Reading the chemistry of an antibody interface on a radical SAM protein

The problem here is a target surface that is greasy in places and heavily charged almost everywhere else. The target is a radical SAM protein (the sequence below may be only one domain of it), and the binder is an antibody Fv with a heavy chain (HC) and a light chain (LC). A computer model supplies both the structures and the verdicts on binding; nothing here is measured.

Target sequence: MTNKDIYVIIQSSINGDGLYYPAISIYFSGCDKVHKCFNCHNPEMQQLNYGFKTNTHSLIKDIEQILASWLNIYPTVAICYVGGEALAKWNRVATLEISKYFKEAYKEQIKNIFYSWRYLEDLQEIKKYIKYMDLGVLGEFKQELFQENHIPASSNQYIYDFKNNKKIKDIIKEEY

Starting design: VH: EVQLQQSGAELVKPGASVKLSCTASGFTDDFYFIHWVKQRPEQGLEWIGRIHPEIGITKYDPKFQGKATITADTSSNSAYLQLSSLTSEDTAVYYCSRLGDSGALDYWGQGTLVTVSA VL: DIQMTQSPSSLSASLGGKVTITCKASQDIKNDLAWYQHKPGKGPRLLIHYASKLQPGIPSRFSGSGSGRDYSFSISNLEPEDIATYYCLQDLPPYTFGGGTKLEIK

Numbering simply runs along each chain as shown, so it won't match the usual antibody schemes. On the target, Ile60 and Tyr101 offer nonpolar and aromatic surface, but Lys100, Lys103, Glu104, Lys107 and Glu108 crowd around them, with positive and negative charges nearly side by side. A side chain that suits one of these residues can easily offend its neighbour. In the starting model, HC Phe31, Phe33 and Ile55 cover the greasier part, HC Leu99 lies against target Glu104, and HC Asp101 pairs with target Lys131. The light chain works the charged edge: LC Asp91 pairs with target Lys107, and LC Asp32 hydrogen-bonds to the backbone of target Glu108. Each variant below changes the best design so far, which is replaced only when a variant is predicted to beat it.

The first variant is LC D91E. In this binder, the mutation boosts predicted binding, so it becomes the best design so far. The old Asp91 forms a salt bridge with target Lys107; the modelled Glu91 keeps its acid there but is seen packing against the lysine instead. HC Tyr32 gains contact with target Lys100 and Glu104, while HC Phe31 loses several contacts. The longer acid may simply suit the lysine better, though the contacts alone don't settle it.

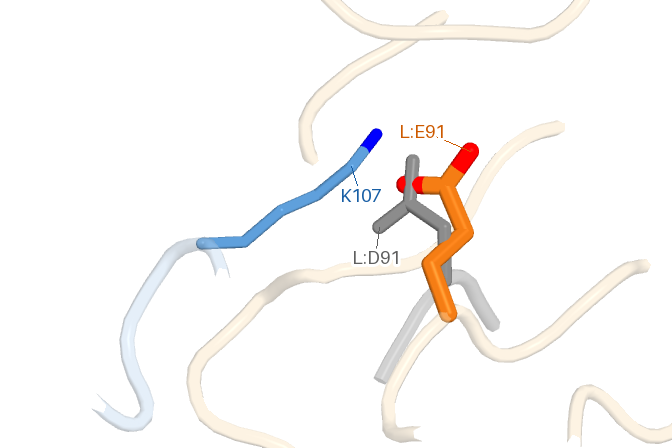
LC D91E beside target Lys107, with the old side chain in gray, the new one in orange and the target in blue. Only one of the repeated predictions is pictured each time, with dashes for its possible hydrogen bonds; the description keeps to bonds found in a majority of the models.

Next come HC L99R and LC Y95W together. If both mutations were made, binding of this binder to the target would probably be badly compromised, so LC D91E stays the best design so far. Leu99 packs on target Glu104; Arg99 still does, and adds a hydrogen bond to that residue's backbone. LC Tyr95 has only marginal contact with target Glu104 and Lys107, and Trp95 has no lasting contact at all. One plausible cost is Arg99's positive charge in a region with several target lysines, but the pair can't be separated.

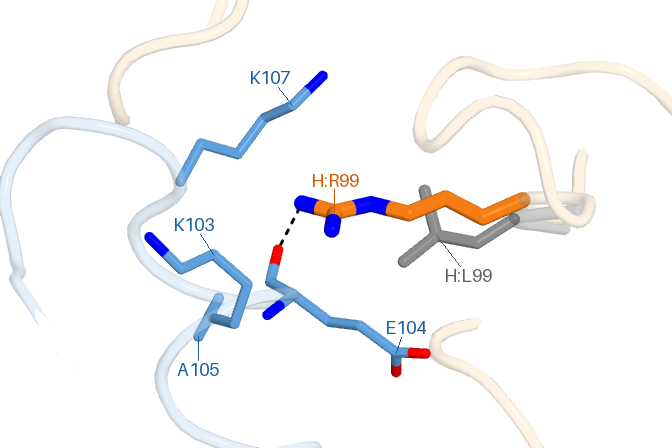
HC L99R with target Lys103, Glu104, Ala105 and Lys107.

The next variant joins HC Y32K and HC F33Y. I'd call the pair a heavy predicted loser for binding the target, and it is dropped. Tyr32 packs on target Lys100 and Glu104; Lys32 gains a salt bridge with Glu104 but gives up the contact with Lys100, which carries the same charge as itself. Phe33 packs on target Tyr101, Glu104 and Ala105; Tyr33 adds a hydrogen bond to Tyr101 and loses Glu104. The new polar contacts evidently don't pay for the change, and the model doesn't say which mutation costs more.

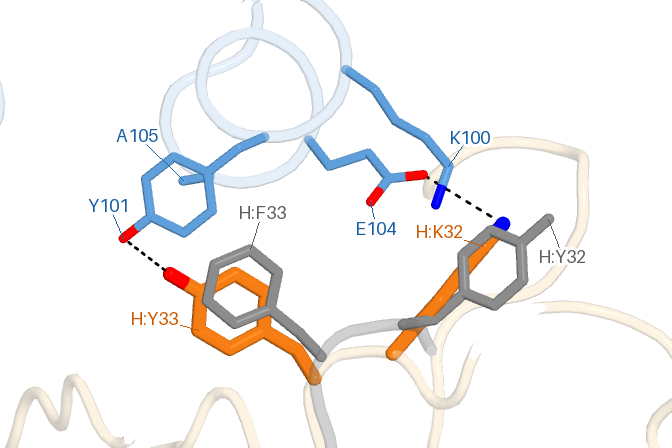
HC Y32K and F33Y with target Lys100, Tyr101, Glu104 and Ala105.

Now HC K59A with LC L92K. In this binder, the two mutations together strongly reduce predicted binding, and the best design so far is unchanged. HC Lys59 only grazes target Tyr106, and Ala59 reaches nothing. LC Leu92 packs on target Gln109, whereas Lys92 hardly meets it. Swapping a nonpolar side chain for a charged one probably weakens that packing, but the share owed to each mutation is unknown.

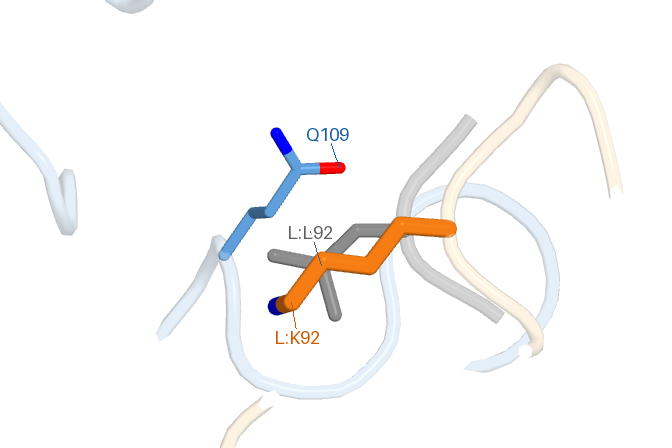
LC L92K beside target Gln109.

HC L99F is tested alone. If it were made, binding of this binder to the target would probably be compromised, so Leu99 stays. Phe99 keeps the contact with target Glu104 and even adds one with Lys107, yet HC Tyr32 loses its own contact with Glu104. The likely problem is size: the bulkier ring may crowd its surroundings.

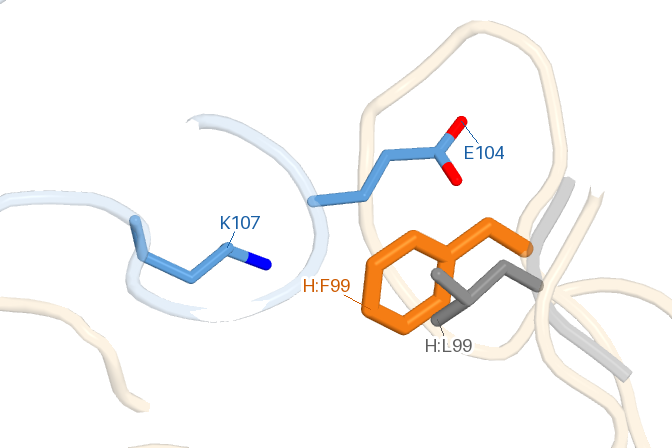
HC L99F with target Glu104 and Lys107.

LC D32N and LC E91D come as a pair. I'd call them a clear predicted loser for binding the target, by a wide margin, and they are not kept. Asp32 packs on target Lys107 and Glu108 and hydrogen-bonds to the backbone of Glu108, despite sitting near that residue's like charge. Asn32 keeps only the packing on Glu108. Asp91, for its part, has a salt bridge and a backbone hydrogen bond to Lys107. Losing the acid at position 32 may matter, since it removes a charge that suits Lys107, but the two effects are entangled.

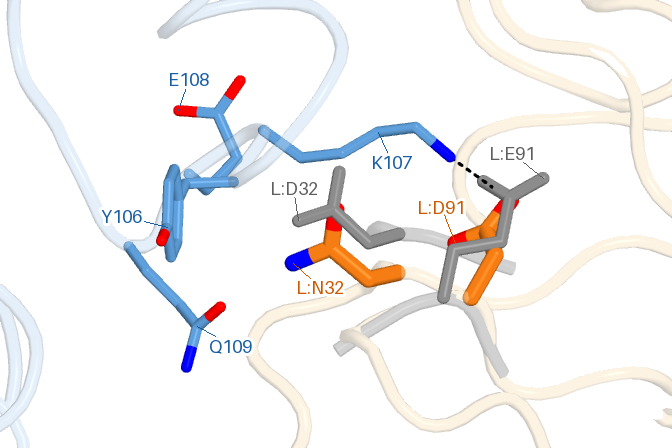
LC D32N and E91D with target Tyr106, Lys107, Glu108 and Gln109.

Another pair follows, HC E54W and LC D32R. In this binder, making both sharply reduces predicted binding, and the best design so far stands. HC Glu54 packs on target Met1 and His57, and LC Asp32 holds the contacts just described. The model can't place either replacement with any certainty, so there are no reliable new contacts to read. Arg32 does put a positive charge where target Lys107 favors a negative one, which is a reasonable suspicion but no more.

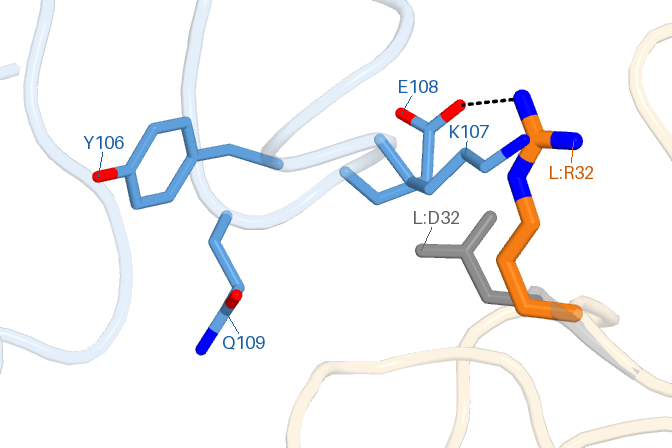
LC D32R with target Tyr106, Lys107, Glu108 and Gln109.

HC L99I is a small change of shape. If it were made, binding of this binder to the target would probably be untouched, and Leu99 is retained. Both side chains pack on target Glu104. They are nonpolar and equal in size, which likely explains why the model hardly distinguishes them.

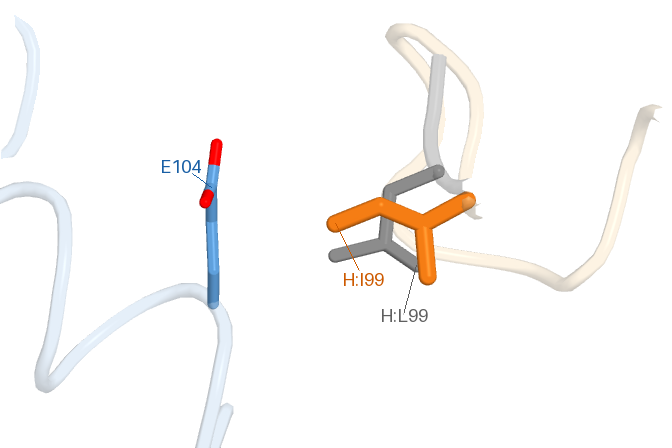
HC L99I beside target Glu104.

LC E91D returns, this time with LC P93T. I'd call the combination a predicted loser for binding the target, and it is set aside. Asp91 regains a salt bridge with target Lys107, and Thr93 hydrogen-bonds to the backbone of Ala105, where Pro93 has only slight contact with Ala105 and Gln109. On paper these look like gains, so the contacts don't explain the result.

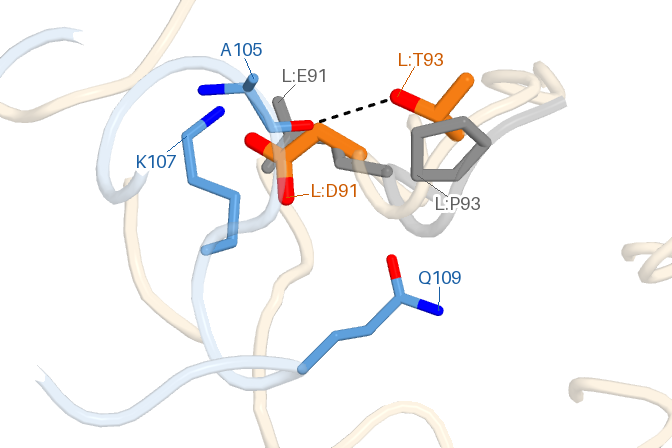
LC P93T and E91D with target Ala105, Lys107 and Gln109.

LC D32Y is a single mutation. In this binder, it strongly reduces predicted binding, so Asp32 stays. Tyr32 still packs on target Lys107 and Glu108, but its hydrogen bond goes to Glu108 without the backbone contact that Asp32 makes. Nearby, HC Tyr32 and HC Phe33 lose Glu104, and LC Tyr50 loses Glu108. A bulky, uncharged ring probably disturbs the neighbours while giving up the acid.

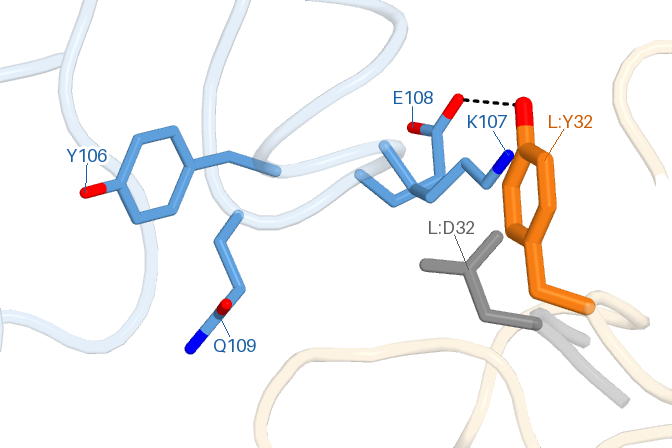
LC D32Y with target Tyr106, Lys107, Glu108 and Gln109.

HC L99D puts an acid at a familiar position. If it were made, binding of this binder to the target would probably be severely compromised, and it is rejected. Leu99's packing on target Glu104 gives way to two negative charges close together, and HC Tyr32 loses both Lys100 and Glu104. Charge repulsion is the natural inference.

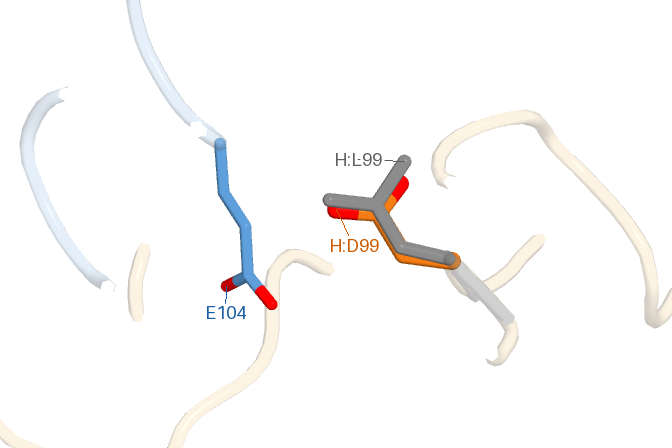
HC L99D beside target Glu104.

HC G103L and LC D32E are made together. I'd call the pair a predicted winner for binding the target, and it becomes the best design so far, on top of LC D91E. HC Gly103 offers only a backbone hydrogen bond to target Lys107; Leu103 keeps it and also packs on target Lys103 and Tyr132. LC Glu32 keeps all of Asp32's contacts. HC Tyr32 loses its contacts with Lys100 and Glu104. The added nonpolar surface of Leu103 is a likely contributor, but neither mutation is isolated.

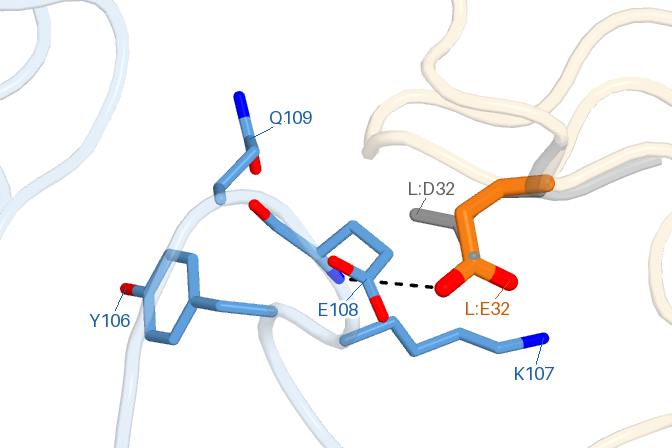
LC D32E with target Tyr106, Lys107, Glu108 and Gln109.

HC F33Y reappears, now with LC P93I. In this binder, the pair strongly reduces predicted binding, and the best design so far is unchanged. Tyr33 again hydrogen-bonds to target Tyr101 and again loses Glu104, while Ile93 makes a backbone hydrogen bond to Gln109. HC Leu103 loses target Lys103, and LC Glu91 loses its packing on Lys107. Those losses fit the direction, but hardly explain so large a drop.

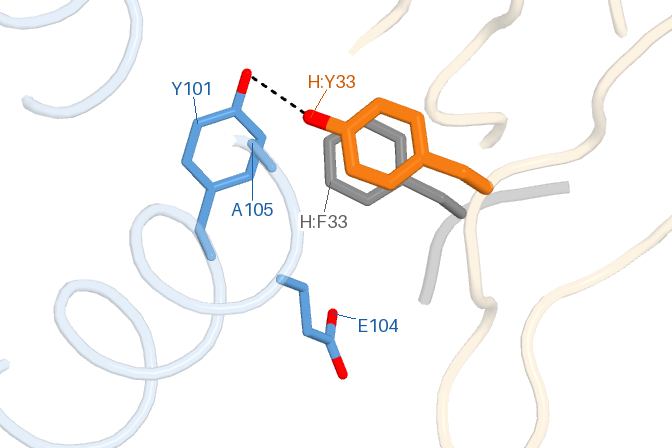
HC F33Y with target Tyr101, Glu104 and Ala105.

LC Y95E is next. If it were made, binding of this binder to the target would probably be untouched, and Tyr95 stays. Tyr95 has only faint contact with target Glu104 and Lys107, and Glu95 has the same with Lys107 alone. LC Pro93 gains packing on Tyr106, while LC Glu91 loses its salt bridge with Lys107. A side chain at the fringe probably has little to lose.

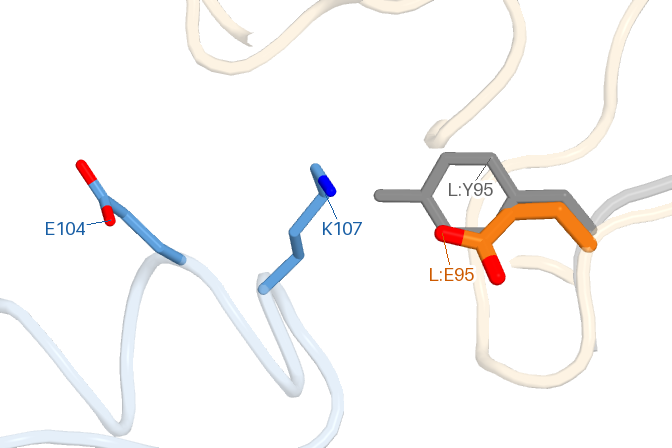
LC Y95E with target Glu104 and Lys107.

The last variant is LC Y50E. I'd call it a predicted loser for binding the target, so Tyr50 remains. Tyr50 packs on target Glu108; Glu50 gives that up for marginal contact with Lys163, and HC Leu103 loses Lys103. Placing an acid near Glu108 probably trades useful packing for unfavorable charge.

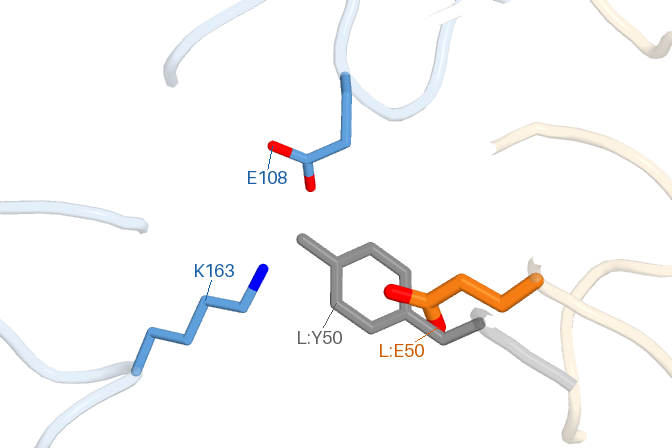
LC Y50E with target Glu108 and Lys163.

The overall best is therefore the starting design plus LC D91E, LC D32E and HC G103L, predicted to bind far better than the start.

Final design: VH: EVQLQQSGAELVKPGASVKLSCTASGFTDDFYFIHWVKQRPEQGLEWIGRIHPEIGITKYDPKFQGKATITADTSSNSAYLQLSSLTSEDTAVYYCSRLGDSLALDYWGQGTLVTVSA VL: DIQMTQSPSSLSASLGGKVTITCKASQDIKNELAWYQHKPGKGPRLLIHYASKLQPGIPSRFSGSGSGRDYSFSISNLEPEDIATYYCLQELPPYTFGGGTKLEIK

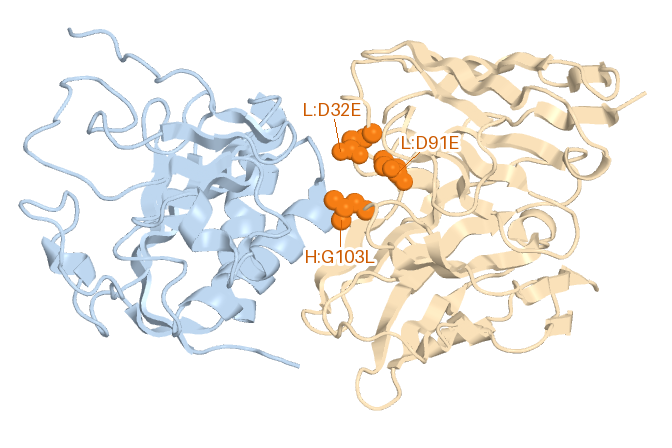
The whole final complex, with the target in pale blue, the binder in pale orange and the side chains that differ from the start as orange spheres.

So what does this target want? The predictions favor a nonpolar heavy-chain core: Phe31, Phe33 and Ile55 around target Tyr101 and Ile60. Of these only Phe33 is tested, and Tyr there does badly both times, always with a partner mutation. At HC 99, next to target Glu104, they favor a mid-sized aliphatic: Leu and Ile are equivalent, Phe is worse, Asp is much worse, and Arg fares badly in a pair. Leu at HC 103 looks useful against target Lys103 and Tyr132, though it arrives alongside LC D32E.

On the light chain, the predictions favor acids facing target Lys107. Glu beats Asp at LC 91 when tested alone. At LC 32, Asp and Glu both sit in good designs, Tyr is clearly poor, and Asn and Arg appear only in failing pairs. LC Tyr50 is better left aromatic than made acidic beside target Glu108, and LC Leu92 is probably best kept nonpolar against Gln109. LC 95 tolerates Glu, so it offers little leverage. Above all, avoid an acid against Glu104 or Glu108 unless, as at LC 32, it also has a hydrogen bond and a nearby lysine, and don't assume that one extra polar contact pays for lost packing.